Designing a minibinder against the GcrA cell cycle regulator

Target, the GcrA cell cycle regulator from Halomonas: MASNREWTTIEVATLRHGYERGLSAQCIGDMLGRTKGSVHRMASKLGIRSARSDPRVAVEAFLKQQGKPLSEVIDWYQSRALARCDLAADIGIDGATLKRFIPPDVWQSWPHYTIGRQLAAEQRRA

Starting binder: SAERDIFLLIQVSERDGRRVAEAHVLRRTDVRAEARQRGDEVEVTVQPGDREPRRFVFPAADVDSATAPEGERPMLLRLDENQERRPFR

Predicted structure:
């Protein structure tokens, strides 16, 4: 149902301020009735940078959304047989960046899967 | 998430040399919102449908572009259908 509806100045202000607060493109899309992709494209077009581009902000925002510390989030992913790349994708950072926030022994013991990765990515887009 | 949530953008801008407080309802069309600056405060009323309006008061400094280094500083609000503030997800 999304169309070629032009962005109003109010919608752009919402995007700019929301990104400054660390809100995700999905959250902003929900607020405006627009897709995550539309939000990304408009932000790119206008040069609006998300505070989430700082990995610390992205991790903190995600943990706040989960309502629990990183160690418990990791436990949950591992209990669901999800790989470390799944967490990285859900936060919106790459795996090398996520590694910096995780103790080396936890990281090394956590599987880096190959087969389920594309299926997980498709599910996240649903 | 609650499809009935009310999302608002609140900002102070300049129009014809005067400072004007505005409240913009994002998405829902059955909600009326108004903002009014009263000194160093901005008063926002929110009325979904024909229900009783609810009043919120914010420091003007939180929403006034004159206090922001780079222009307008809008405030984003999320309210549930009982007009209680909720955090963003």
């Amino acid at each position: 149902m999304a169309s070629n509806r032009e962005w109003t100045t109010i919608e752009v202000a919402t995007l700019r301020h929301g990104y400054e607060r660390g809100l995700s493109a999905q959250c902003i899309g929900d607020m405006l009735g627009r897709t995550k992709g539309s939000v990304h494209r408009m932000a790119s077009k206008l040069g609006i940078r998300s505070a989430r581009s700082d990995p610390r902000v992205a991790v903190e925002a995600f943990l706040k959304q989960q309502g629990k510390p990183l160690s418990e989030v990791i436990d949950w992913y591992q209990s669901r047989a999800l790989a470390r790349c799944d967490l990285a994708a859900d936060i919106g950072i790459d795996g090398a960046t996520l590694k910096r926030f995780i103790p080396p022994d936890v990281w090394q013991s956590w599987p880096h899967y190959t087969i389920g990765r594309q299926l997980a990515a498709e599910q996240r887009r649903a | 998430s609650a499809e009935r949530d009310i999302f608002l953008l609140i900002q102070v801008s300049e129009r014809d040399g005067r400072r004007v407080a505005e409240a913009h309802v994002l998405r829902r069309t059955d909600v009326r919102a108004e903002a009014r600056q009263r000194g160093d405060e901005v008063e926002v009323t929110v009325q979904p449908g024909d229900r009783e309006p609810r009043r919120f008061v914010f420091p003007a400094a939180d929403v006034d572009s004159a206090t922001a280094p780079e222009g307008e500083r809008p405030m984003l609000l999320r309210l549930d259908e009982n007009q209680e503030r909720r955090p963003f997800r």

Every structure and binding outcome described here is a computed prediction rather than a measurement.

1. Binder Pro74 rests on target His17, and binder Phe88 on target Leu23, Cys27 and Met31. Does mutating proline 74 to glycine and phenylalanine 88 to leucine gain or lose affinity? Result: A gain is predicted, making this the running best. Leu88 keeps the same partners, suggesting that a ring is unnecessary, while Gly74 grazes target His17 and Arg21. Neither mutation can be credited alone.

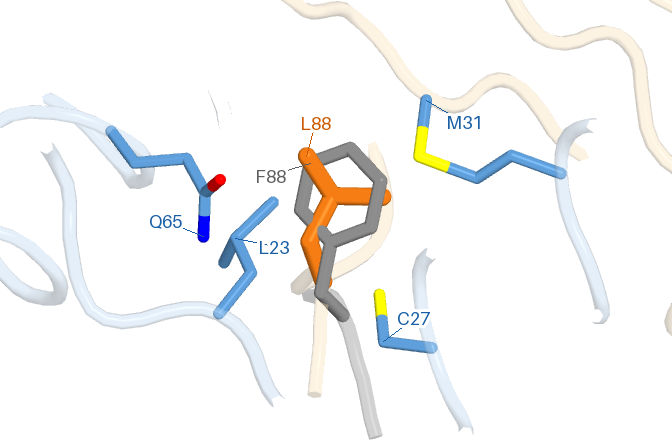
Phenylalanine 88 to leucine (old side chain gray, new orange), with target Leu23, Cys27 and Met31 in blue. The close-ups each come from a single predicted structure, whose polar contacts are dashed; the text goes by what most predictions agree on, which may be fewer bonds.

2. On a binder strand, Leu76 lies against target His17 and Met31. Which way does leucine 76 to proline move binding? Result: Sharply downward in the prediction, with no reliable bound arrangement. Proline probably distorts the strand and sacrifices hydrophobic contact.

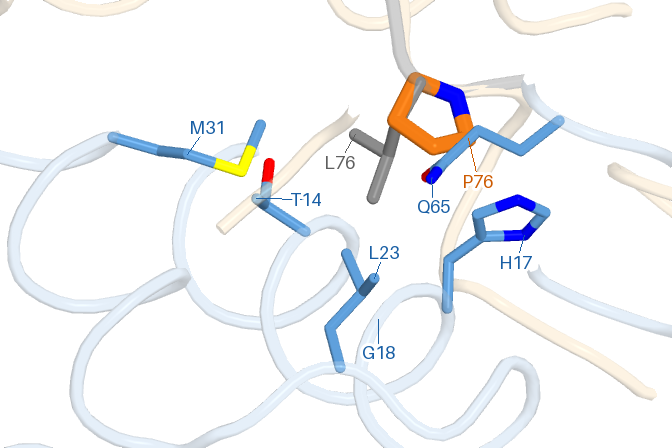
Leucine 76 to proline, near target His17 and Met31.

3. Binder loop residue Asp62 skims target Lys64. Would aspartate 62 to glycine disrupt binding? Result: No, predicted binding improves, and the mutation is kept. Gly62 brushes target Gln65 and Gln66, and the binder shifts: its Asp40 and Glu41 form salt bridges with target Arg80, and Asp40 hydrogen-bonds to target Trp76. A more flexible loop may permit this repositioning.

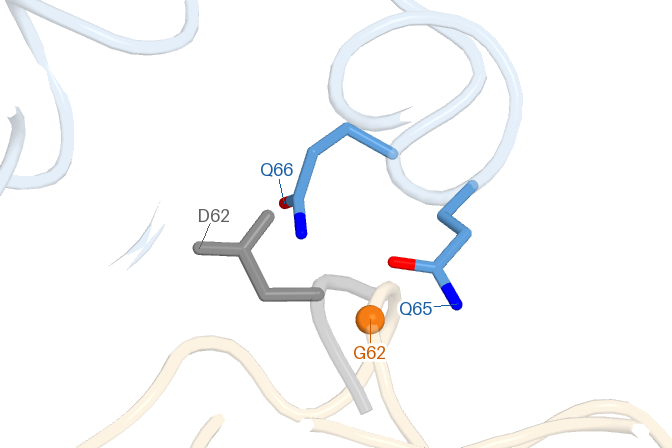
Aspartate 62 to glycine, beside target Gln65 and Gln66.

4. Binder Leu9 touches target His17, the Gly74 backbone hydrogen-bonds to target His17 and Gln65, and Arg85 meets target Asp86 and Asp90. Keep or cut leucine 9 to phenylalanine, glycine 74 to phenylalanine and arginine 85 to proline? Result: Cut; modelled binding worsens greatly. Both rings reach the target helix carrying His17, but Pro85 loses the salt bridge to target Asp90, and the shifted binder's Asp40 loses its bridge to target Arg80. Added bulk apparently cannot replace these charge pairs.

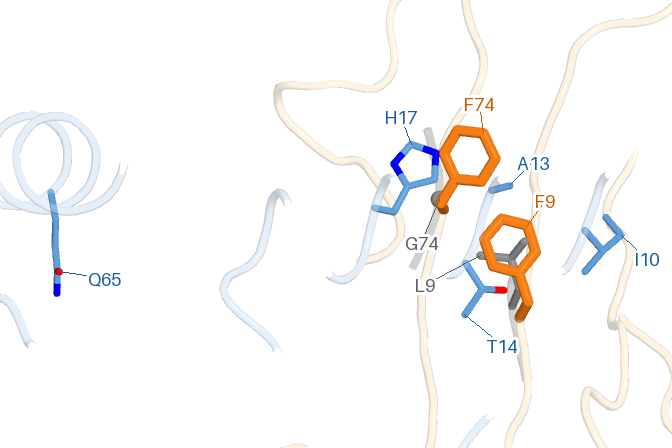
Leucine 9 and glycine 74 to phenylalanine, with target Ile10, Ala13, Thr14 and His17.

5. Binder Leu26 nestles against target Thr14 and Leu32, while binder Glu41 contacts target Trp76 and Arg80. Is affinity gained or lost with leucine 26 to lysine and glutamate 41 to aspartate? Result: A large loss is expected, and no dependable complex emerges. Lysine may suit the nonpolar contact poorly, and the shorter acid may miss its salt bridge.

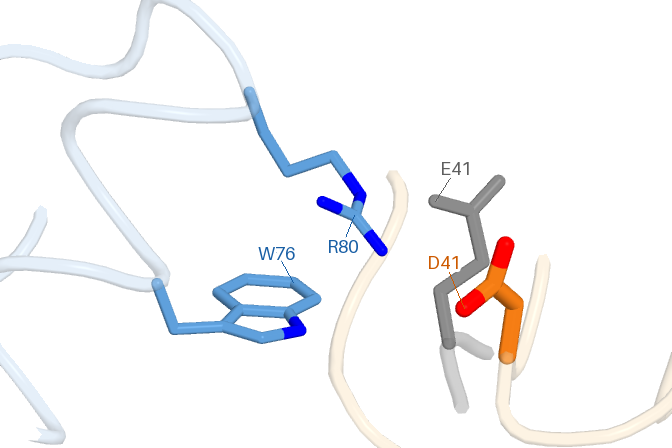
Glutamate 41 to aspartate, with target Trp76 and Arg80.

6. Next to Leu26, which touches target Thr14 and Leu32, binder Arg27 hydrogen-bonds to the backbone of target Asp30. Where does binding go with leucine 26 to tyrosine and arginine 27 to serine? Result: Predicted binding falls steeply, leaving the binder's placement uncertain. Tyrosine may be too large, serine too short, or both.

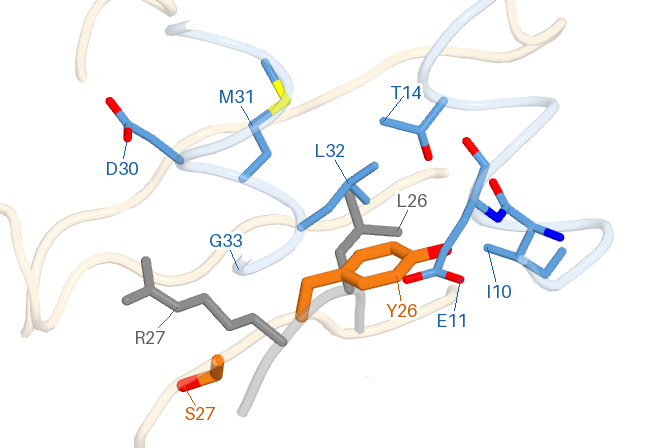
Leucine 26 to tyrosine and arginine 27 to serine, near target Thr14, Asp30 and Leu32.

7. Binder loop residue Arg73 makes a backbone hydrogen bond to target His17. Would arginine 73 to tyrosine disrupt binding? Result: No, it enhances computed binding and joins the running best. Tyr73 leans on target Gln65, plausibly offering it a broad, flat surface, and binder Asp40 adds a backbone hydrogen bond to target Trp76.

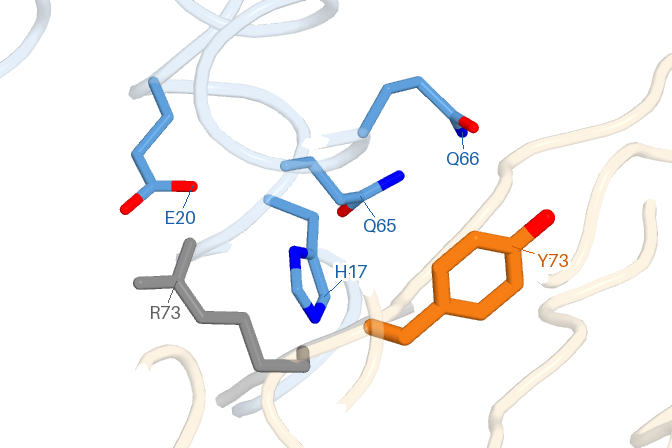
Arginine 73 to tyrosine, with target His17 and Gln65.

8. Binder strand residue Gln37 has no lasting target contact. What is the call on glutamine 37 to arginine? Result: Cut; predicted binding is much worse. Arg37 finds no partner either, yet the binder moves, and its Leu26 and Arg27 leave target Leu32. Local contacts do not explain this.

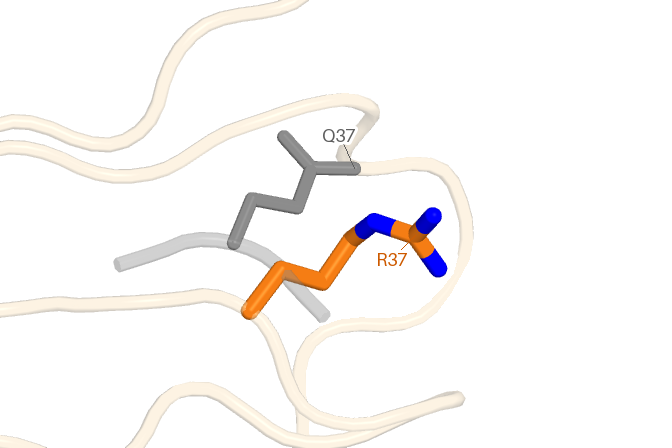
Glutamine 37 to arginine, with no target residue close enough to draw.

9. Binder Gln11 grazes target Ile10 and Ala13, and binder Leu77 just reaches target Asp90. Do glutamine 11 to leucine and leucine 77 to lysine raise or lower affinity? Result: Expected affinity is far lower, with no credible docking. Such faint contacts hardly explain it, though the mutations might disturb the binder's own strands.

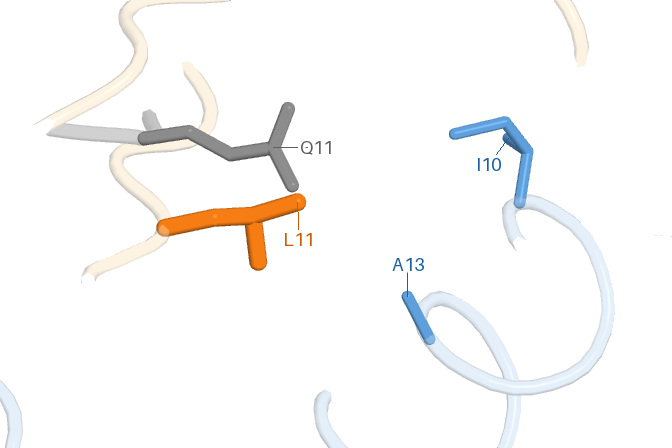
Glutamine 11 to leucine, beside target Ile10 and Ala13.

10. Binder strand residue Pro59 sits against target Gln66, Trp76 and Tyr77. In which direction does proline 59 to aspartate take binding? Result: Far downward, as modelled. Asp59 holds no contact, and binder Asp40 loses its hydrogen bonds to target Trp76. This aromatic patch probably prefers a nonpolar ring to a charge.

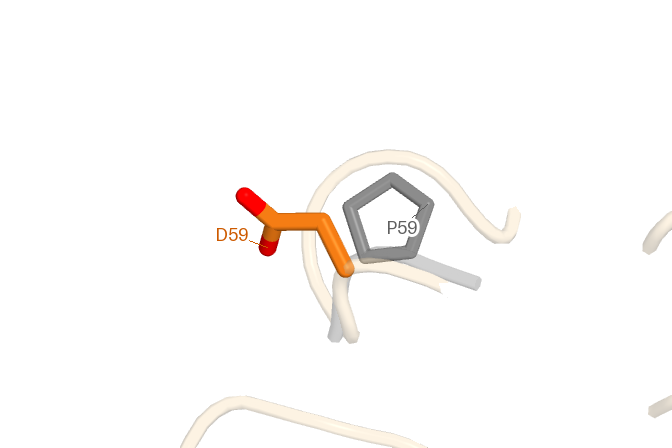
Proline 59 to aspartate, shown in close-up on the binder.

11. Would leucine 26 to histidine, in the binder loop touching target Thr14 and Leu32, disrupt binding? Result: Yes, predicted binding is severely disrupted, and no trustworthy arrangement appears. This lone mutation suggests that the site needs an aliphatic side chain, consistent with the lysine and tyrosine variants.

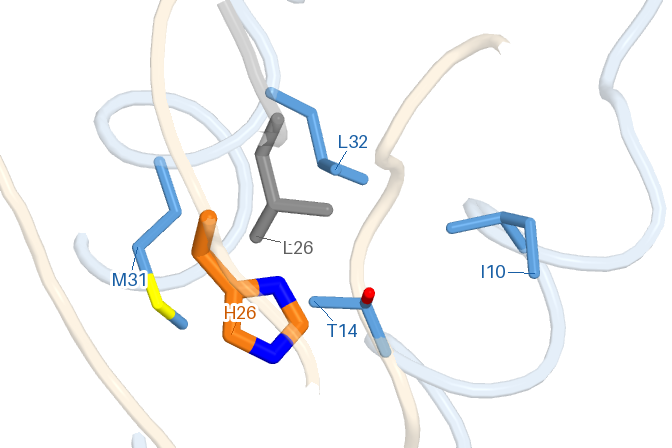
Leucine 26 to histidine, near target Thr14 and Leu32.

12. Binder Leu9 now contacts target Ala13, Leu26 meets target Thr14 and Leu32, and Ala61 brushes target Gln66. Keep or cut leucine 9 to threonine, leucine 26 to lysine and alanine 61 to arginine? Result: Cut; computed binding drops heavily, without a convincing complex. Losing Leu26 is a plausible cause, but the other mutations may contribute.

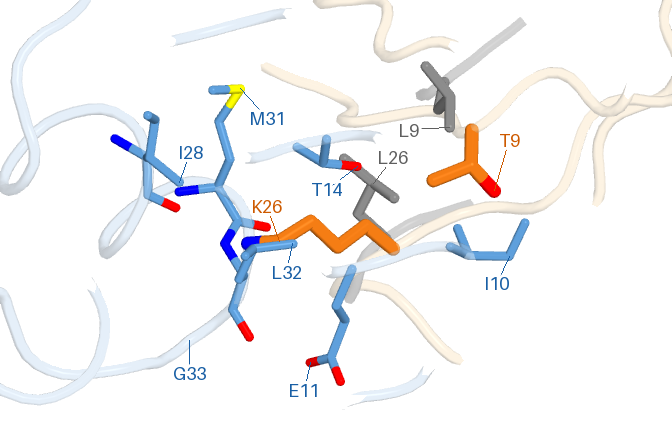
Leucine 26 to lysine and leucine 9 to threonine, with target Ile10, Thr14 and Leu32.

13. Binder strand residue Phe7 rests on target Met31. Does phenylalanine 7 to aspartate gain or lose affinity? Result: Likely neither; predicted affinity holds, and the running best retains Phe7. Asp7 still touches target Met31, and binder Leu26 and Leu88 also reach that methionine, perhaps compensating for the missing ring.

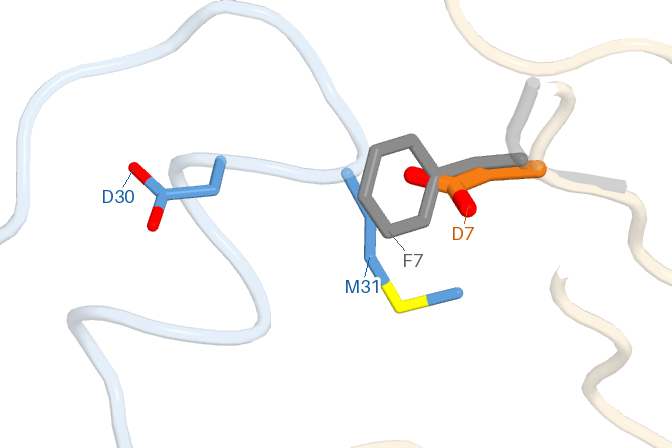
Phenylalanine 7 to aspartate, beside target Asp30 and Met31.

14. The backbone of binder Gly74 now hydrogen-bonds to target Arg21 and Gln65. Which way does glycine 74 to phenylalanine send binding? Result: Downward; modelled binding deteriorates. Phe74 touches target Ala13 and His17 and keeps the bond to Gln65, but loses the one to Arg21. The ring may hinder the loop's close approach.

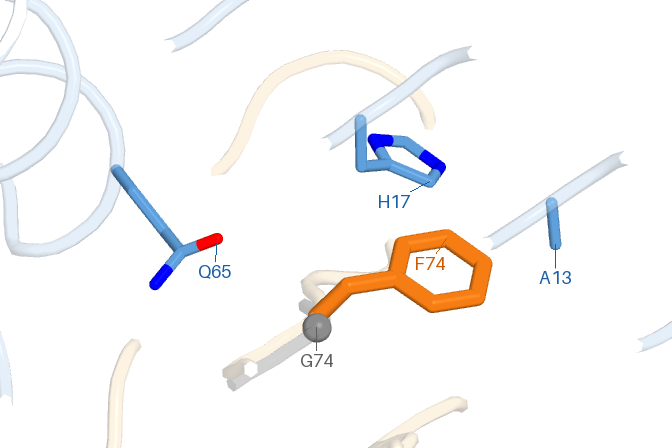
Glycine 74 to phenylalanine, with target Ala13, His17 and Gln65.

15. Binder Glu72 skims target His17 and Gln65, Leu77 grazes target Asp90, and Arg85 forms salt bridges with target Asp86 and Asp90. Would glutamate 72 to arginine, leucine 77 to phenylalanine and arginine 85 to glutamine disrupt binding? Result: Yes, predicted binding weakens. Arg72 and Phe77 lack stable partners, and Gln85 only brushes target Arg124. Losing the bridges from position 85, along with that between binder Asp40 and target Arg80, may be responsible.

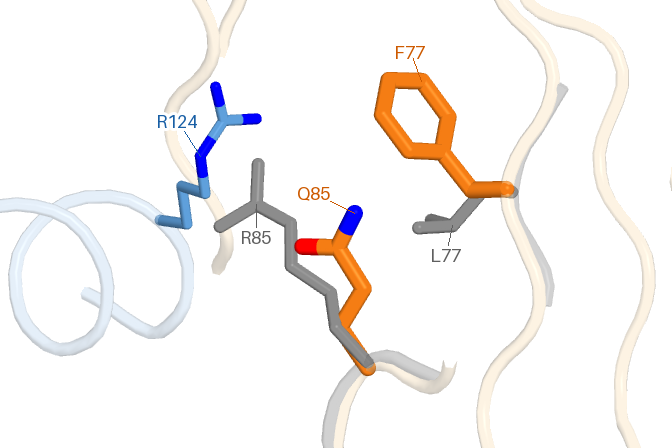
Arginine 85 to glutamine and leucine 77 to phenylalanine, with target Arg124.

16. Binder Gln37, Asp50 and Gln83 all lack persistent target contacts. What is the call on glutamine 37 to arginine, aspartate 50 to glutamate and glutamine 83 to leucine? Result: Keep; computed binding improves, and all three enter the running best. None engages the target, but binder Ala61 gains a backbone hydrogen bond to target Gln66 and contact with target Lys68. The effect seems indirect, and the contacts leave unexplained why Arg37 fares so differently than in trial 8.

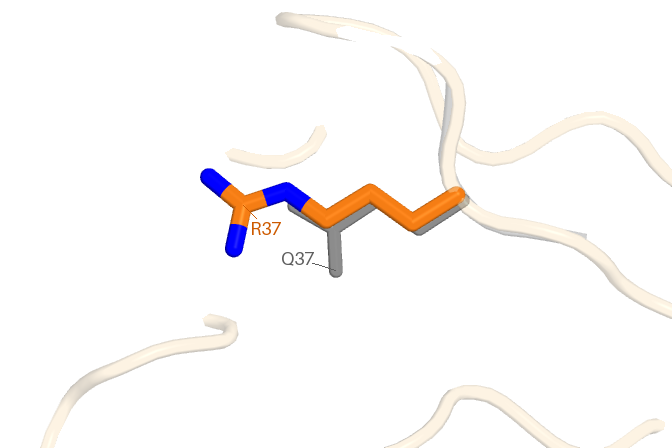
Glutamine 37 to arginine, with no target residue within drawing range.

17. Binder Glu41 engages target Trp76 and Arg80, and binder Ala61 fits against target Gln66 and Lys68. Do glutamate 41 to lysine and alanine 61 to leucine raise or lower affinity? Result: A large drop is predicted. The binder shifts, Lys41 disengages, and Leu61 moves onto target Gln65. Target Arg80 probably repels the lysine, and leucine may crowd the loop.

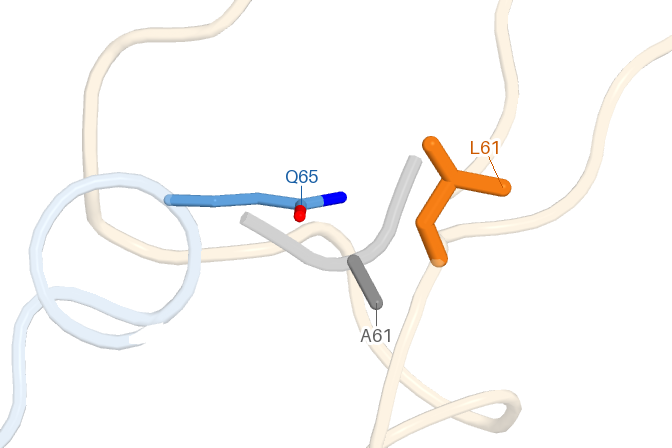
Alanine 61 to leucine, beside target Gln65.

18. Binder Gly74 bonds to target Arg21 and Gln65, and binder Arg85 pairs with target Asp86 and Asp90. Where does binding go with glycine 74 to phenylalanine and arginine 85 to proline? Result: Steeply downward in the prediction. In the displaced binder, Phe74 meets target Ala13 and His17, while Pro85 has no partner. The fall exceeds that in trial 14, suggesting that Arg85 matters, although the running best has since changed.

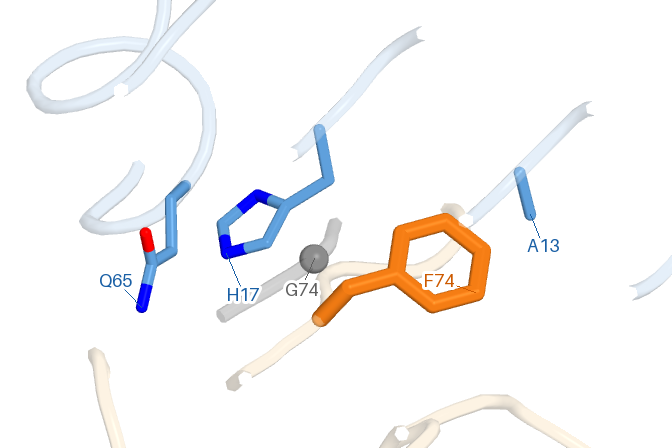
Glycine 74 to phenylalanine, near target Ala13, His17 and Gln65.

19. Binder loop residue Asp40 hydrogen-bonds to target Trp76 and pairs with target Arg80. Would aspartate 40 to valine disrupt binding? Result: Yes, modelled binding suffers badly, and the binder cannot be reliably placed. Valine can form neither side-chain interaction, which probably explains the loss.

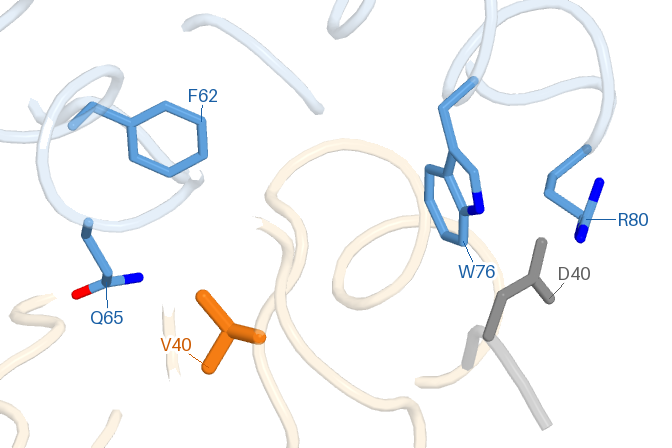
Aspartate 40 to valine, with target Trp76 and Arg80.

The best design comes from trial 16 and also carries the mutations of trials 1, 3 and 7. Its interface is confidently modelled, and its predicted binding is far better than the starting binder's.

Final binder: SAERDIFLLIQVSERDGRRVAEAHVLRRTDVRAEARRRGDEVEVTVQPGEREPRRFVFPAAGVDSATAPEGEYGMLLRLDENLERRPLR

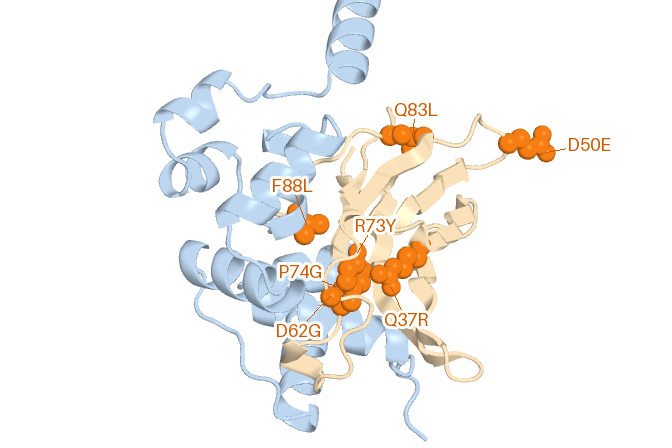
The final complex, with the target pale blue, the binder pale orange and side chains that differ from the start as orange spheres.

The predictions favor a binder that combines nonpolar contact with matched charges. Leucines at binder positions 9, 26, 76 and 88 cover the target surface formed by Ala13, His17, Leu23, Met31 and Leu32, while binder Arg27 bonds to the backbone of target Asp30. Binder Pro59 suits the target's aromatic Trp76 and Tyr77. Acids at binder positions 40 and 41 complement target Arg80, and arginine at 85 complements target Asp86 and Asp90. In the binder loops near target Gln65 and Gln66, the favored residues are a small alanine at 61, glycines at 62 and 74, and tyrosine at 73. Position 7 tolerates losing its ring.

The predictions argue against polar or charged replacements for binder Leu26, an acid at 59, valine at 40, a bulky ring at 74 and proline in the strand at 76. Removing or reversing the charges at 85 and 41 also looks costly, though that evidence comes only from combined mutations.